The starting design was a 63-residue minibinder, modelled with a long loop and its second helix lying against a bacterial ASCH domain-containing protein. All structures and outcomes described here came from computer prediction, and none was measured in the lab.

Target sequence: MLALSIVSPHGSNIASGKKTLEVRSWRPESLPIRDLLIVENSHFLSADNPVDPDGWAVAIVDVEEIHEWQPSEVKAACSNGWEPGYLAWCLSNVRPITNNTPTFNNVAVPAKRKLYDVELLQISQLGFG

Starting binder sequence: QLLSREEMRERLRRNFGIASLVIDDDAFGGPLVTLEEVRRFARDFFEARGQAEEFERAAAAAQ

In the binder's loop, Asp24 and Asp26 formed salt bridges with target Arg113 and Arg24, respectively, and Pro31 rested against target Trp69, Glu83 and Tyr86. The second helix ran along the target loop from His43 to Asn49, whose Phe44 was surrounded by binder Ala27, Phe28, Glu37, Arg40 and Phe41.

Trial 1 made the edits D25P/A27D/L32S/F45Y. In the binder's loop, Asp25 had hydrogen-bonded to target Ser25, Ala27 had touched target Val7 and Phe44, and Leu32 had lain against target Gly81 and Glu83. On the second helix, Phe45 had touched target Asp48. The design ranked better and became the running best. Asp27 formed a salt bridge with target Arg113, Tyr45 hydrogen-bonded to target Asp48, and Ser32 settled against target Asn80 while keeping a backbone hydrogen bond to it. Pro25 only grazed target Tyr86. Elsewhere, binder Arg5 engaged target Glu83, and binder Asp26 lost its salt bridge. The new polar pairings may have outweighed the losses, but this trial could credit no single edit.

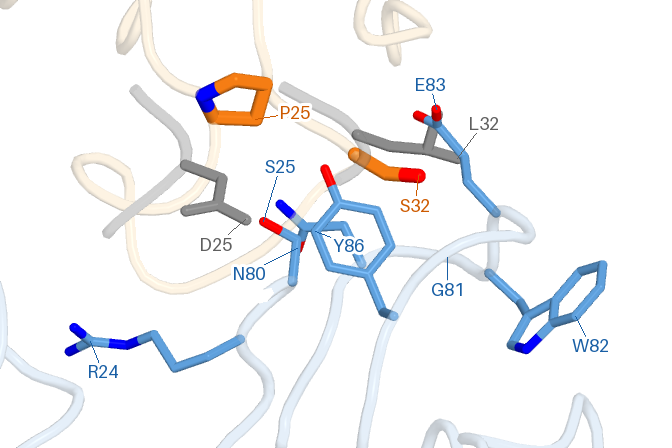
L32S and D25P near target Ser25, Asn80, Gly81 and Tyr86, with old side chains gray, new ones orange and target residues blue. Dashes in these pictures mark polar contacts in a single prediction; a bond that most other predictions lack is treated as absent in the text.

Trial 2 introduced R5P in the first helix, where the arginine had made a salt bridge to target Glu83, hydrogen bonds to target Glu83 and Pro84, and contact with target Tyr86. It ranked far better, and the edit was carried forward. Pro5 simply rested on target Glu83, so the contacts did not explain the gain. Proline often suits the first turn of a helix and may have steadied this one.

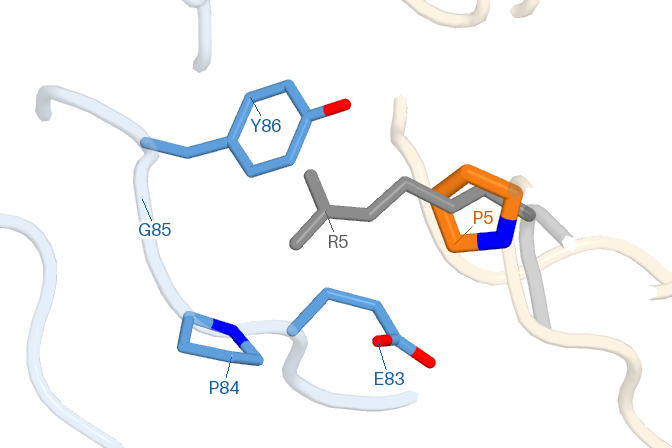
R5P beside target Glu83, Pro84 and Tyr86.

Trial 3 combined L2Q/D27E/F28Y/A48Y. Binder Leu2, Phe28 and Ala48 had touched target Asn80, Phe44 and Asn49, respectively, while Asp27 had paired with target Arg113. The combination ranked far worse and was dropped. The binder could not be placed reliably, which left no new contacts to interpret and no way to apportion blame.

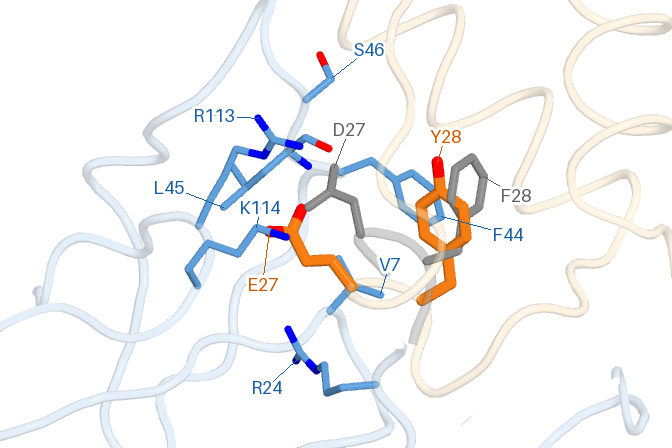
D27E and F28Y with target Phe44, Leu45 and Arg113.

In trial 4, the edits were D24A/G29P/S32F/D44E. Binder Asp24 had paired with target Arg113, Gly29 had brushed target Ile6, Val7, His10 and Lys19, Ser32 had sat on target Asn80 and Gly81, and Asp44 had hydrogen-bonded to the backbone of target Phe44. This design ranked far worse than the running best, with no dependable arrangement of the complex. A lost charge pair or a crowded loop could each have contributed.

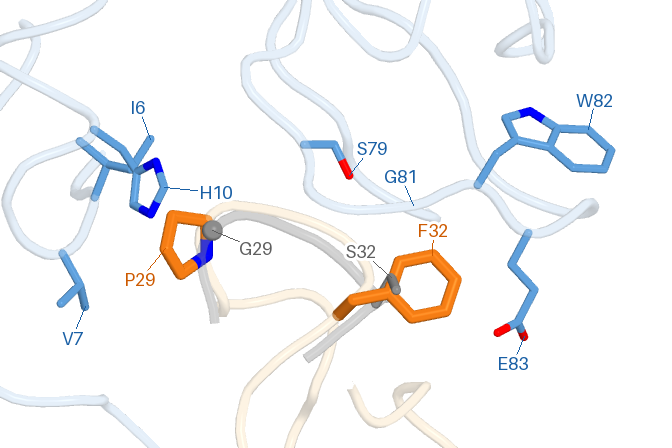
S32F and G29P among target Ile6, Val7, His10, Gly81 and Glu83.

Trial 5 made G29S alone, at the loop glycine that had lightly met target Ile6, Val7, His10 and Lys19. The result ranked far worse, and the binder's placement became uncertain. Such faint contacts did not account for the drop. Glycine may have allowed a backbone turn or a close approach that a side chain would hinder.

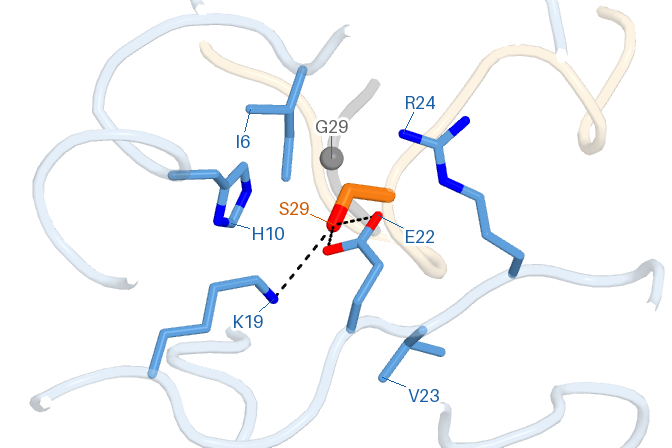
G29S near target Ile6, His10 and Lys19.

Trial 6 brought together L21A/I23V/P25D/D27S. Binder Leu21 and Ile23 had made no consistent target contact, Pro25 had grazed target Tyr86, and Asp27 had engaged target Leu45 and Arg113. The set ranked far worse. Asp25 gained a hydrogen bond to target Tyr86, as binder Asp26 did to target Trp26, but Ser27 only skimmed the surface. Losing the salt bridge at position 27 was a plausible cause, although trimming two hydrophobic side chains could also have loosened the binder itself.

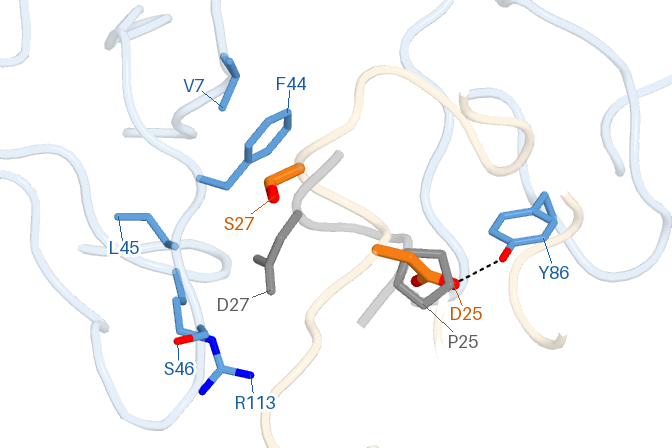
D27S and P25D with target Leu45, Tyr86 and Arg113.

Trial 7 tested F28Y by itself, adding a hydroxyl to the loop ring that had leaned on target Phe44. It ranked far worse and gave no trustworthy bound structure. The hydroxyl may have lacked room or a hydrogen-bonding partner. This edit alone could have been enough to spoil trial 3.

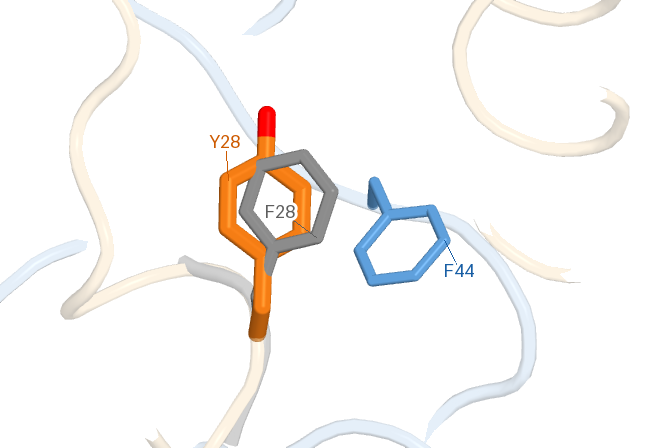
F28Y next to target Phe44.

Trial 8 applied L2V/D27S/S32L/F41Y. Binder Leu2 and Ser32 had both touched target Asn80, Asp27 had paired with target Arg113, and Phe41 had lain against target Phe44 and Ser46. The design ranked far worse, leaving the running best in place. With the docking unresolved, contacts offered no explanation, though serine could not have supplied the charge at position 27.

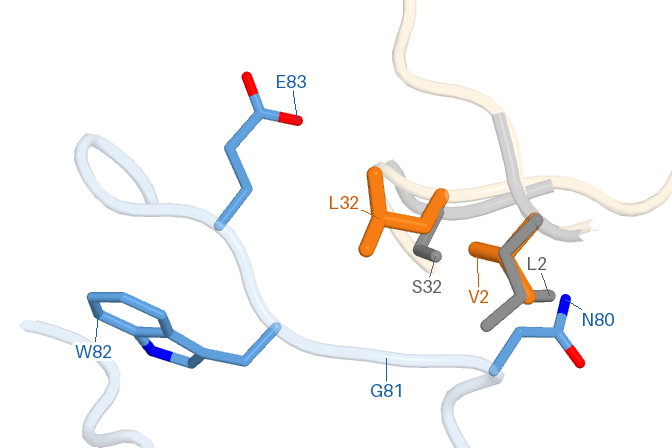
S32L and L2V near target Asn80, Gly81, Trp82 and Glu83.

Trial 9 was S32P, replacing the loop serine that had nestled against target Asn80 and Gly81. Proline ranked far worse. It kept the backbone hydrogen bond to Asn80, but its packing moved off that residue to cover target Gly81, Trp82 and Glu83, and binder Pro31 gained a backbone hydrogen bond to target Ser79. The ring may have shifted how the loop was seated.

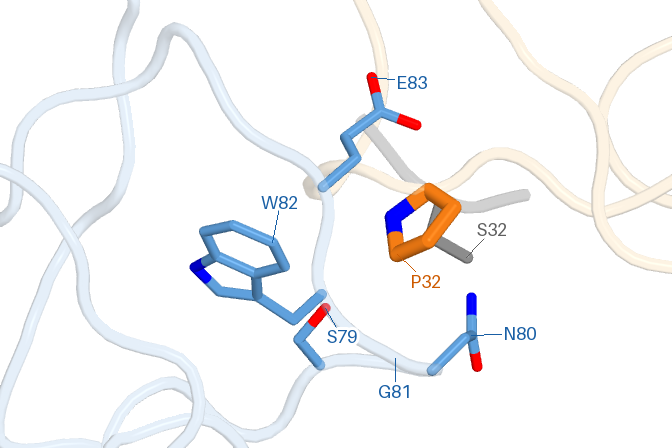
S32P along the target stretch from Ser79 to Glu83.

Trial 10 made R49K on the second helix, where the arginine had scarcely reached target Asp48. This design ranked better and took over as the running best. Lys49 formed a salt bridge with Asp48, and binder Pro31 picked up contact with target Val23. Since arginine and lysine are both positive, the gain probably came from how the slimmer lysine positioned its charge.

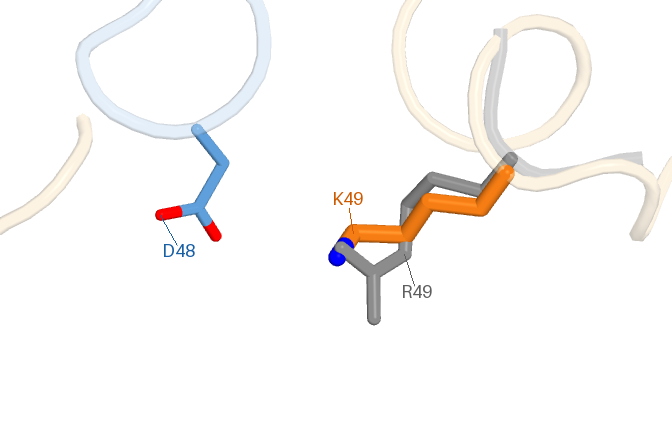
R49K beside target Asp48.

Trial 11 tried S32E at the serine seated on target Asn80 and Gly81. It ranked far worse than the new running best. Glu32 retained the backbone hydrogen bond but gave up packing against Asn80 and brought its negative charge close to target Glu83. Repulsion probably added to a poorer fit.

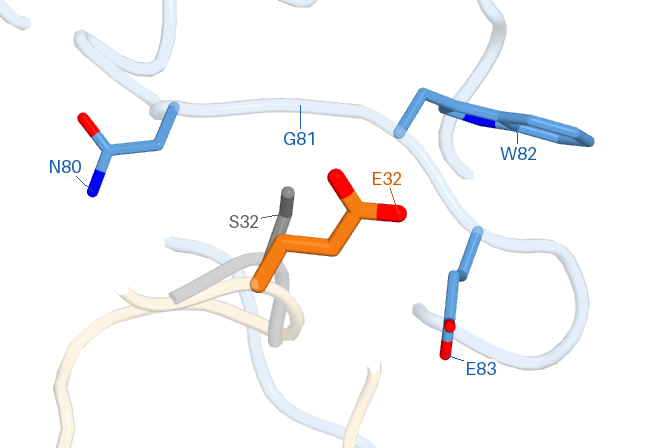
S32E with target Asn80, Gly81 and Glu83.

In trial 12, P31I replaced the loop proline cradled by target Val23, Trp69, Glu83 and Tyr86. The variant ranked far worse. Ile31 touched the same residues, so its partners did not explain the result. Binder Gly30 gained a backbone hydrogen bond to target Ser79, while binder Glu37 lost its hydrogen bond to target Asn80, suggesting that proline's rigidity had helped set the loop's shape.

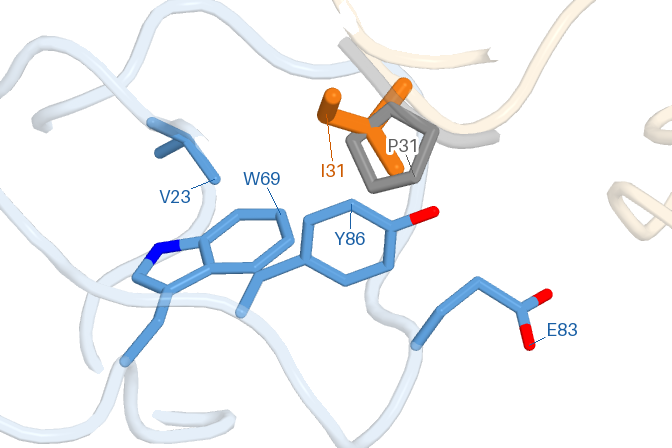
P31I among target Val23, Trp69, Glu83 and Tyr86.

Trial 13 used S32L to restore the starting residue where serine had met target Asn80 and Gly81. The reversal ranked far worse, showing that serine mattered in this background. Like proline and glutamate, leucine kept the backbone hydrogen bond but traded packing against Asn80 for contact with target Glu83. Binder Lys49 also lost its salt bridge, and binder Pro5 and Pro31 lost their packing against target Glu83 and Val23, respectively. A small side chain seemed necessary for the wider interface to settle.

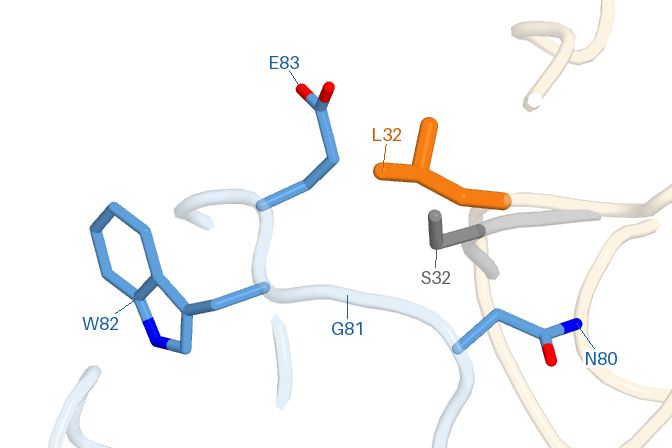
S32L beside target Asn80, Gly81 and Glu83.

Trial 14 altered the loop with P25K/D26T/D27E/V33A. Binder Pro25 and Val33 had only brushed target Tyr86 and Asn80, respectively. Asp26 had touched target Arg24 and hydrogen-bonded to target Ser25, and Asp27 had paired with target Arg113. Together the edits ranked far worse and yielded no reliable placement. Making the loop less negative near two target arginines may have hurt, but no edit was isolated.

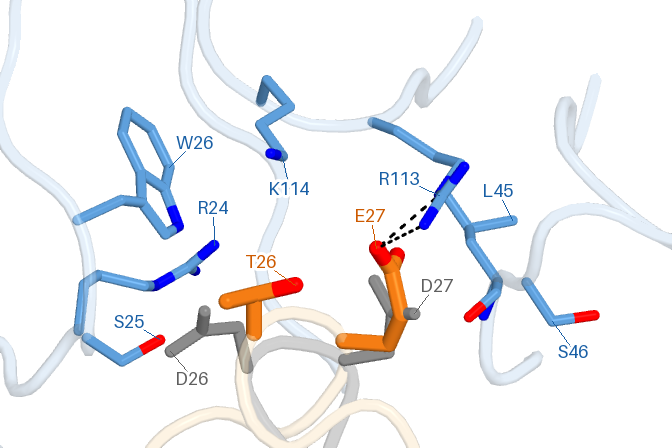
D27E and D26T near target Arg24, Ser25, Leu45 and Arg113.

Trial 15 introduced F28K, exchanging the ring that had rested on target Phe44 for a flexible, charged chain. Lysine ranked far worse, and the prediction settled on no clear binding mode. Taken with the tyrosine result, this suggested that the site favored a wholly nonpolar side chain of phenylalanine's shape.

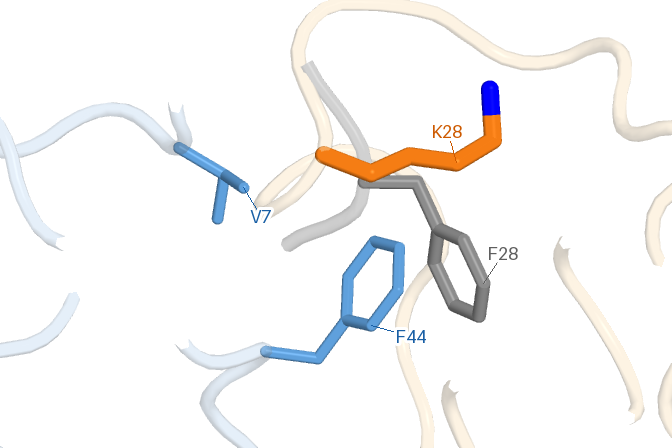
F28K with target Val7 and Phe44.

Trial 16 made D27Q, where the aspartate had touched target Leu45 and formed a salt bridge with target Arg113. The design ranked far worse, with a position too uncertain to read contacts from. Glutamine is longer and neutral, so either size or charge could have been responsible. A preference for a short acid would also fit the glutamate and serine variants, though those were tried only alongside other edits.

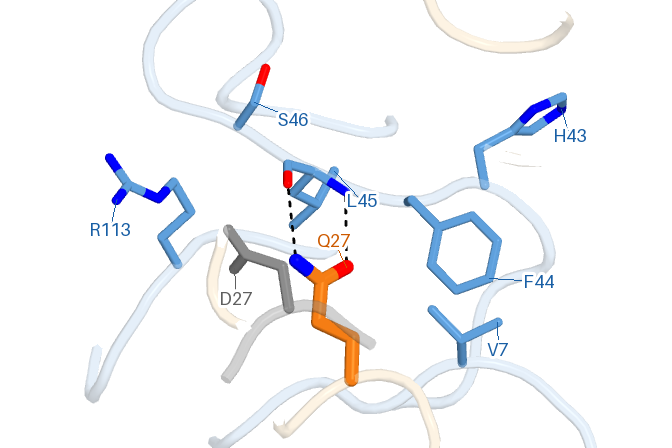
D27Q near target Phe44, Leu45 and Arg113.

The best design overall came from trial 10 and carried R5P/D25P/A27D/L32S/F45Y/R49K. It ranked far better than the start, and its interface was predicted with confidence.

Final binder sequence: QLLSPEEMRERLRRNFGIASLVIDPDDFGGPSVTLEEVRRFARDYFEAKGQAEEFERAAAAAQ

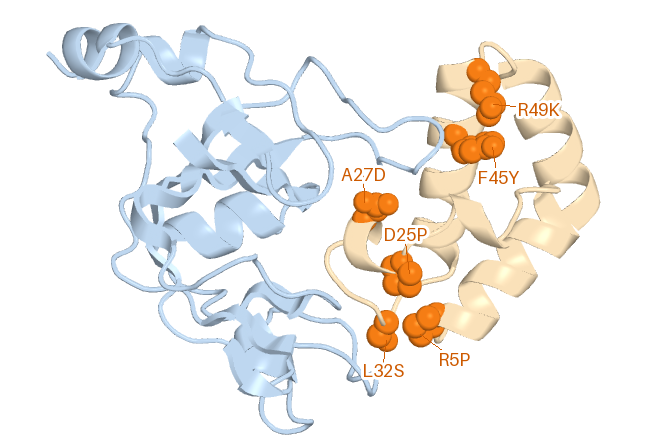
The whole final complex, with the target pale blue, the binder pale orange and side chains that differ from the start as orange spheres.

Against this target, the predictions favored an acidic, closely fitted binder loop, with Asp24 and Asp27 facing target Arg113 and Asp26 hydrogen-bonding to target Ser25. They also favored nonpolar Phe28 on target Phe44, glycine at binder position 29, Pro31 against target Val23, Trp69 and Tyr86, and a small serine at binder position 32 beside target Asn80. On the second helix, Glu37, Arg40 and Phe41 stayed around target Phe44, though none was tested alone, while hydrogen-bonding Tyr45 and positive Lys49 met target Asp48. In the first helix, proline was preferred to arginine at position 5. The changes they disfavored clustered in the binder's loop: removing the short acid at 27, adding polarity at 28, giving 29 a side chain, swapping proline for isoleucine at 31, and putting a larger, rigid or acidic residue at 32.